# Substitutions in a minibinder against the glycine cleavage system H protein

The target was the H protein of the glycine cleavage system from Salinibacter ruber, and the sequence used may represent one domain of it.

Target sequence: MDTPDDLYYTDDHEWLRVENGTATVGITDFAQSELGDIVFVELEPEGTKLGQDDIFGTVEAVKTVSELYMPVGGTITAINTELELSPEVVNEDPYGDGWMIEIELAAPDEAEELMGADAYAEVT

The binder was a minibinder of 93 residues.

Starting sequence: HIGLTVTVTVKPSKNGWKLIKLEAEIDVEEDDELTEEEKWERIRDRFKELRDEIKDLLAQYPNYDEESAEEVARRIEEIVKNFREKALAMLAQ

Modelled complex:
């Protein structure tokens, strides 16, 4: 399983890429492999304000549904509109083209609570 | 005979309850007229309704405590049981 070194990770298998006061969120390579072929992704729209552990969306595979949880609090500033037509991109490139939301961080210190790559690799 | 296994994984959080995973597995016998995919197509809408029912249930318990955890588990089991009964009836046709 691929676990990039430059990301933060949650126990719910979301990843977070932080860039100053903003961040990008998606699900890990492990998560997409456990879900199987993803057929639908639903995301809260731009402008939605969410706290840490709030639901930001839903992922559906053929026989499995999983909720998506905010790794840190923030306001959604962009969503990956490619996922509406091509949700399988999450399976193919979970850390790149399979990104889900971009957020403006509400409390940047929350990211320090998350796992790094080594810690996440130990629990997967 | 037709089998249907439903797995619901939930987890406490500071915002109440998280739905971690909702999964359905259909047992397919070799001599069944329908494939697993065809069986799934028959119950897919009901499975989405199941997911919504569980989400609505979890929203009723915005704070974790041991007393509500027992009630949440019981109500999830009831919702799943009702789904299984309806889904199995649809698959038997």
């Amino acid at each position: 399983m691929d676990t990039p070194d430059d990301l933060y990770y949650t126990d719910d298998h979301e990843w977070l890429r932080v860039e100053n006061g903003t961040a990008t969120v998606g699900i890990t390579d492990f998560a997409q492999s456990e879900l199987g072929d993803i057929v639908f992704v639903e995301l809260e729209p731009e402008g939605t304000k969410l706290g840490q552990d709030d639901i930001f969306g839903t992922v559906e595979a053929v026989k499995t549904v999983s909720e998506l949880y905010m790794p840190v609090g923030g306001t959604i500033t962009a969503i990956n509109t490619e996922l509406e037509l091509s949700p399988e991109v999450v399976n193919e490139d979970p850390y790149g083209d399979g990104w889900m939301i971009e957020i403006e961080l509400a409390a940047p210190d929350e990211a320090e609570e998350l796992m790094g790559a080594d810690a996440y690799a130990e629990v997967t | 005979h037709i089998g249907l296994t439903v797995t619901v994984t939930v987890k406490p959080s500071k915002n109440g309850w998280k739905l971690i995973k909702l999964e359905a597995e259909i047992d397919v016998e070799e001599d069944d007229e329908l494939t697993e995919e065809e069986k799934w197509e028959r119950i897919r809408d009901r499975f989405k309704e199941l997911r919504d029912e569980i989400k609505d249930l979890l929203a009723q318990y915005p704070n974790y405590d041991e007393e509500s955890a027992e009630e949440v588990a019981r109500r999830i089991e009831e919702i799943v049981k009702n789904f299984r009964e309806k889904a199995l009836a649809m698959l038997a046709q």

The site ran along the target's mostly extended stretch from T58 to Y69, including a loop at V62 and K63, and reached neighboring loops around D12 and Q52 to D54. All structures here were predicted, and every binding outcome was computed from their interfaces rather than measured.

## The binder's strands and loops

The first variant combined K18I and F47I. Binder K18, on strand 2, had formed salt bridges with target D12 and D53 and rested against target Y69, while F47, on helix 1, had touched target V65. The prediction suggested that the pair may render the binder less potent at binding the target than the starting design, which remained the running best. No reliable pose emerged. Losing a positive charge between two aspartates was a plausible cause, though the loss of the F47 ring could not be separated from it.

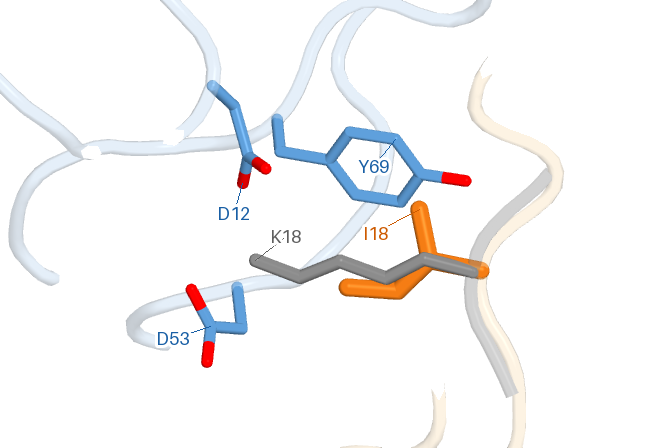
K18I is laid onto the earlier design's pose, with the old side chain in gray, the new one in orange and target D12, D53 and Y69 in blue. Here and below, any dashes link polar atoms that lie close in one sampled model; the discussion ignores those that don't recur across predictions.

N15K changed a binder loop residue that had hydrogen bonded to target D54 and the backbone of target Q52. As modeled, it appeared to leave binding about the same, and it was not kept. The lysine formed a salt bridge with target D54, which may have offset the lost hydrogen bonds.

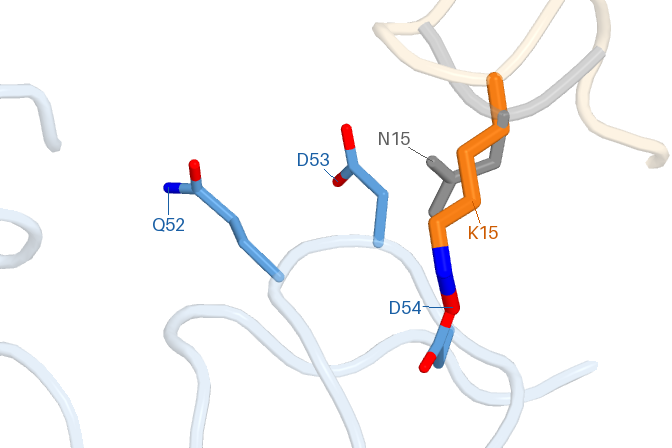
N15K is shown with target Q52, D53 and D54.

K11L and E25I came together. Binder K11, on strand 1, had formed a salt bridge with target D12, and E25, on strand 3, had only grazed target K63. With these substitutions, predicted binding weakened, and both were dropped. The complex was too uncertain to read for contacts, but leucine cannot pair with an aspartate, which may have contributed.

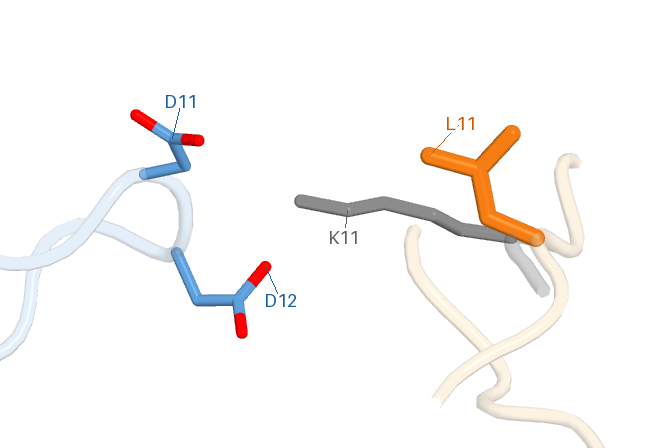
K11L is laid onto the earlier design's pose beside target D11 and D12.

K11R and E25W altered the same two binder residues, the partner of target D12 and the glutamate at the edge of target K63. The prediction left this variant about as potent at binding as the running best, and it was not adopted. Its placement was also uncertain. The result fitted a preference for positive charge at position 11, although the different residue at position 25 could also have mattered.

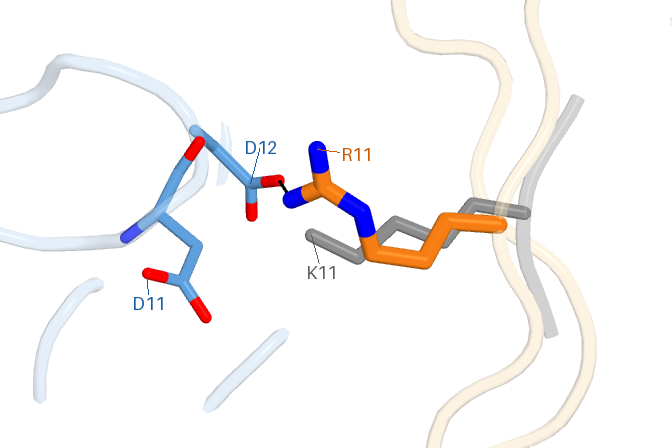
K11R is shown near target D11 and D12.

The next variant carried K18F and E25F, replacing the lysine that had touched target D12, D53 and Y69 and the glutamate that had brushed target K63. In the model, the pair appeared to impair binding, so the running best stood. No dependable pose was available. An aromatic ring might pack against a tyrosine, but it cannot replace salt bridges, and their loss was a likely contributor.

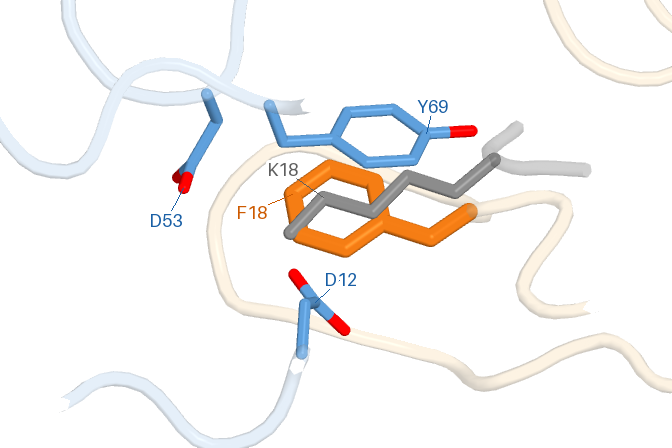
K18F is shown with target D12, D53 and Y69.

K14R and K21P both lay in binder loops. K14 had packed against target Q52 and hydrogen bonded to it, and K21 had touched target T64. With this pair, predicted binding improved, and the variant became the running best. R14 kept the Q52 contacts, packed against target D53 and formed salt bridges with target D53 and E113, while P21 settled against target S66. Binder F47 also reached target T64, and binder L19 lost contact with target E67. Either the added charge pairing or a loop stiffened by proline could have been responsible.

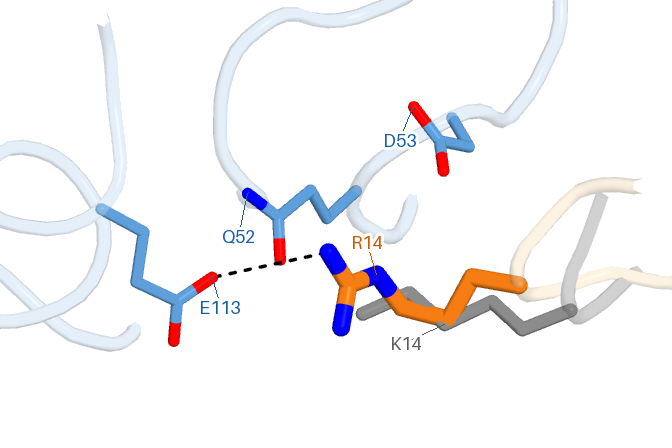
K14R is shown with target Q52, D53 and E113.

## Helix 1 and strand 1

K48L replaced a helix 1 lysine that had lain against target E60 in a salt bridge. The prediction indicated that it may render the binder more potent at binding than the running best, and it was carried forward. L48 packed against target E60 and V65. Binder R44 took up a salt bridge with E60, binder L22 gained packing against V65, and binder F47 reached target K63. The leucine probably extended the hydrophobic cover over the valine while the glutamate still had a charged partner.

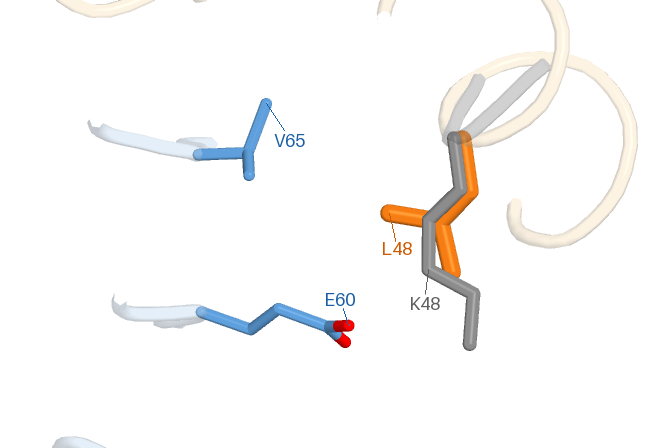
K48L is shown with target E60 and V65.

K11F was paired with R51E. Binder K11 had formed its salt bridge with target D12, while R51, on helix 1, had touched target V65 and paired with target E67. When modeled, the variant appeared to impair binding severely and was discarded. It could not be placed reliably. Both substitutions removed a positive partner for a target acid, and E51 may also have repelled target E67.

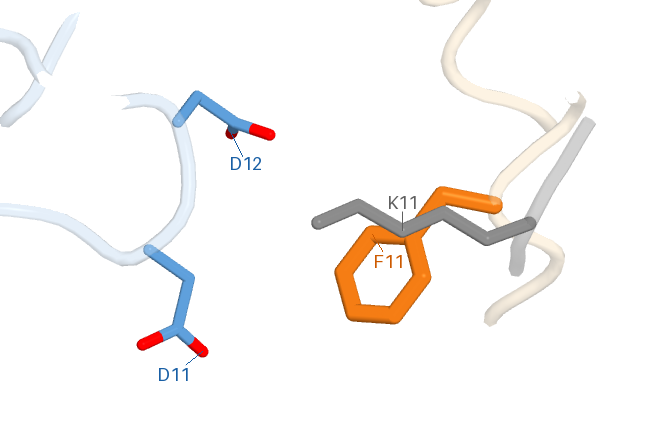
K11F is laid onto the earlier design's pose beside target D11 and D12.

## The loop facing target D53 and the strand after it

N15D replaced the asparagine that had hydrogen bonded to target D54 and the backbone of target Q52. With N15D, predicted binding weakened sharply, and the asparagine stayed. The aspartate put a negative charge close to D54 and had no side-chain donor for those bonds. Since lysine had been tolerated here, the position seemed to need a donor or a positive charge.

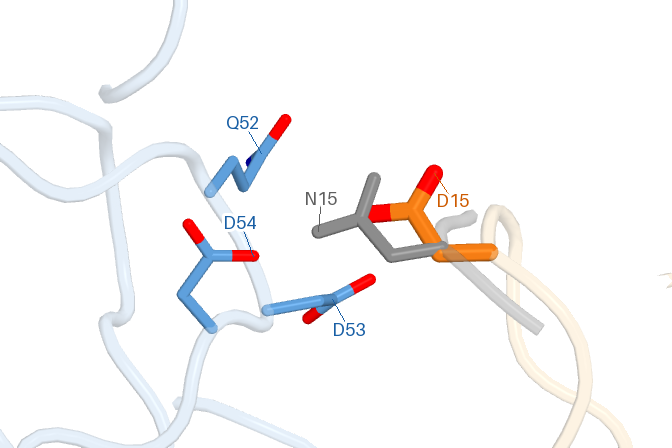
N15D is shown with target Q52, D53 and D54.

S13R enlarged a loop residue that had made only glancing contact with target D53. The prediction made this variant far less potent at binding than the running best, and it was set aside. R13 hydrogen bonded to the backbone of D53, but its neighbors lost contacts: binder K11 its salt bridge with target D12, R14 its packing against target D53, and N15 its bond to the target Q52 backbone. The long side chain probably displaced the loop, despite a charge that suited the acidic surroundings.

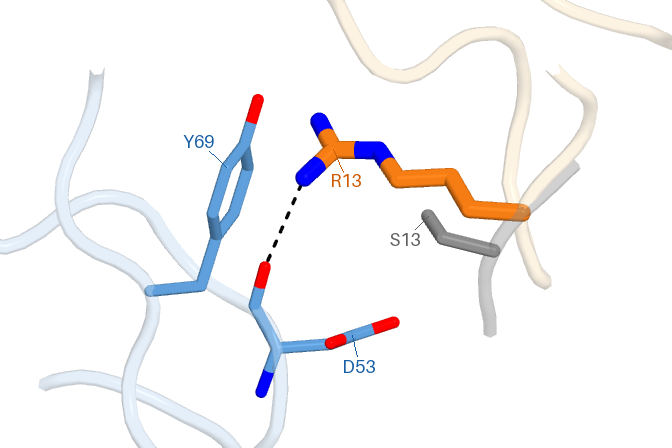
S13R is shown with target D53 and Y69.

L19F changed a strand 2 residue whose backbone had hydrogen bonded to target Y69. In the model it appeared to impair binding greatly, and the leucine was retained. F19 kept that bond and touched target E67, and binder I20, P21 and R51 gained packing against target D12, T64 and E67, respectively. However, binder R14, F47 and L48 lost their packing against target D53, K63 and V65. The ring may have shifted the binder into a poorer fit, though these mixed changes did not explain the size of the drop.

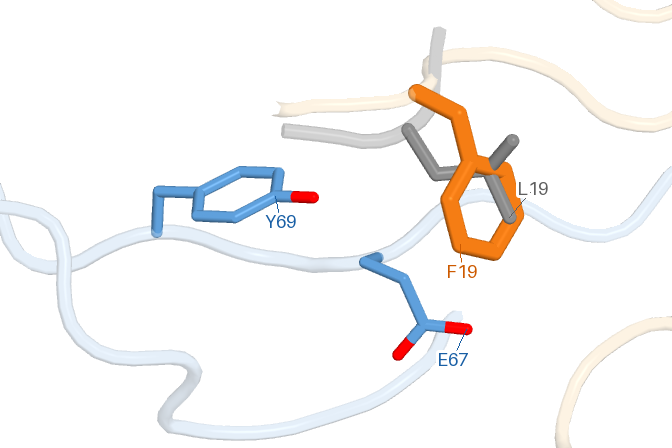
L19F is shown with target E67 and Y69.

## Around target K63 and the acidic loops

E23W and E36V replaced glutamates on strand 3 and helix 1. Both had lightly touched target K63, and E23 had also grazed target T64. With the pair, predicted binding weakened, and neither was kept. W23 packed against K63 and T64, whereas V36 made no lasting contact. Binder N15 lost its bond to the target Q52 backbone, and binder F47 left K63. Removing negative charge near the target lysine may have cost more than the tryptophan returned.

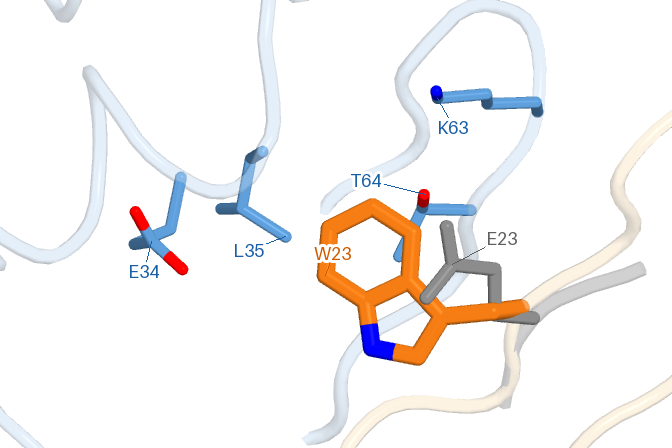
E23W is shown with target E34, L35, K63 and T64.

R14K, a return to the starting residue, came with E37V on helix 1. Binder R14 had hydrogen bonded to target Q52, packed against target Q52 and D53, and paired with target E113, while E37 had no consistent target contact. The prediction suggested that the pair may render the binder more potent at binding, and it became the running best. K14 kept the Q52 and E113 interactions and made a backbone hydrogen bond to D53. Binder S13 now packed against D53, binder I26 and E36 met target K63, and binder L48 left target E60. V37 still had no regular contact, so any effect it had was presumably indirect, and neither substitution could be credited alone.

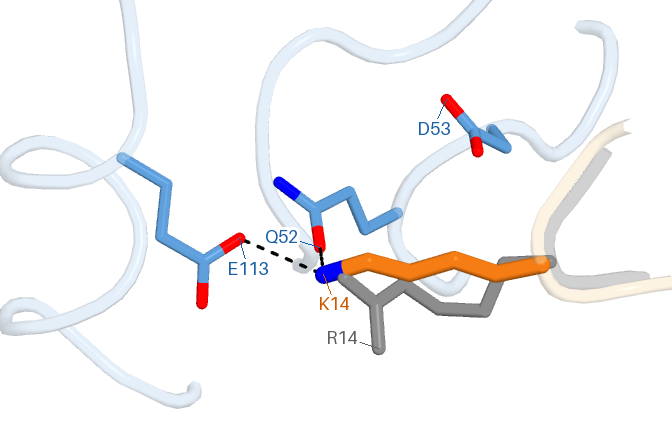
R14K is shown with target Q52, D53 and E113.

P21Q and A24W followed. Binder P21 had rested against target S66, and A24, on strand 3, had shared a backbone hydrogen bond with target K63. As modeled, they appeared to impair binding severely and were dropped. Q21 touched target T64 and S66 and hydrogen bonded to S66, while W24 kept the backbone bond and packed against K63. New polar contacts formed with target D11, E67 and K63, but binder S13 and K14 lost contacts with target Q52 and D53. A looser loop or crowding by tryptophan was possible, as the contacts alone did not account for so large a loss.

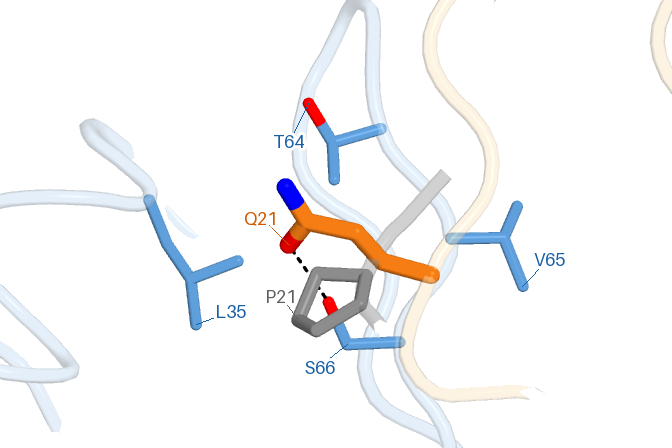
P21Q is shown with target L35, T64, V65 and S66.

K18F was combined with E23R. Binder K18 had bridged target D12 and D53 and touched target Y69, and E23 had skimmed target K63 and T64. With these substitutions, predicted binding weakened greatly, and the running best was unchanged. No trustworthy pose emerged. The result was consistent with the other variants lacking K18, though repulsion between R23 and target K63 may have added to it.

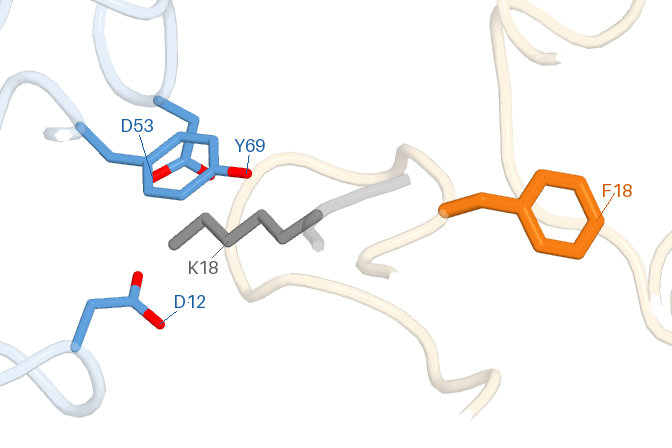
K18F is laid onto the earlier design's pose beside target D12, D53 and Y69.

E36Y replaced a helix 1 glutamate that by now packed against target K63 and formed a salt bridge with it. The prediction left the binder far less potent at binding than the running best, and the glutamate stayed. Y36 scarcely reached K63, and binder I26 and F47 lost their packing against it, although binder W40 gained a hydrogen bond to the target V62 backbone. The glutamate probably helped hold the lysine where its neighbors could pack around it.

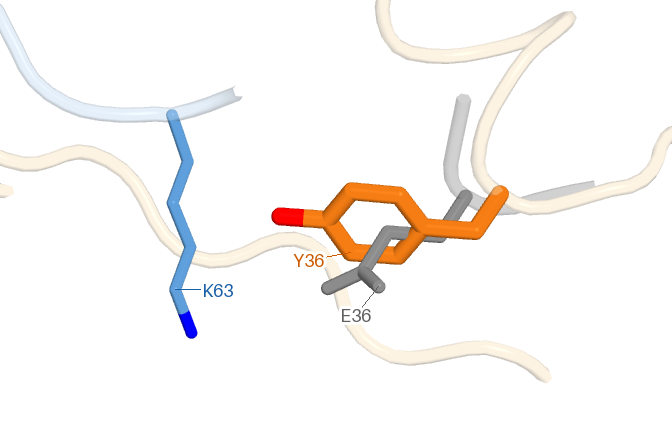
E36Y is shown with target K63.

## The whole interface

The best design overall carried K21P, E37V and K48L, with position 14 back at lysine. It was predicted to bind far better than the starting design, and its interface was modeled with confidence.

Final sequence: HIGLTVTVTVKPSKNGWKLIPLEAEIDVEEDDELTEVEKWERIRDRFLELRDEIKDLLAQYPNYDEESAEEVARRIEEIVKNFREKALAMLAQ

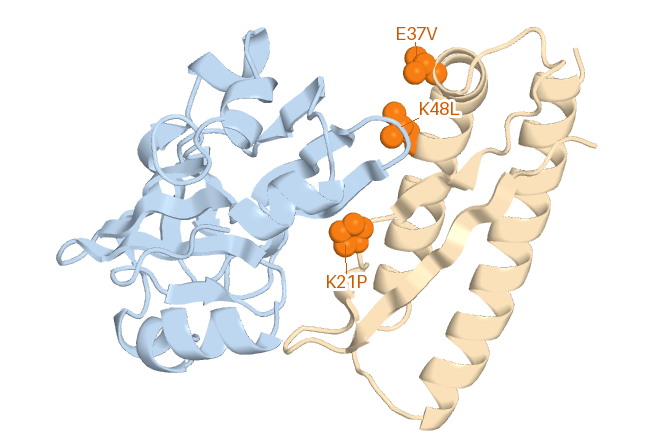
The final complex is shown with the target in pale blue, the binder in pale orange and the side chains that differ from the start as orange spheres.

At the target's acidic loops, the predictions favored positive charges and hydrogen bond donors: binder K11 for target D12, K18 for target D12 and D53, K14 for target Q52 and E113, and asparagine or lysine at position 15 for target D54. Every variant with a hydrophobic residue at position 11 or 18 fared worse, though each also carried another substitution.

Along the target strand, the favored design paired the backbones of binder L22 and A24 with target V65 and K63, and set binder P21 against target S66. Binder L22, F47 and L48 gave V65 a hydrophobic cover, with L48 the only gain traced to a single substitution. Binder I26, W40, F47 and the acidic E36 surrounded K63, while the basic binder residues R44, R51 and K55 paired with target E60 and E67.

The predictions argued against an acid at binder position 15, arginine at 13, phenylalanine at 19 and loss of the glutamate at 36. Paired substitutions also cast doubt on an acid at 51, glutamine at 21 and tryptophan at 24. Overall, they favored matched charges around a compact hydrophobic patch over larger side chains that gained local contacts while others were lost across the interface.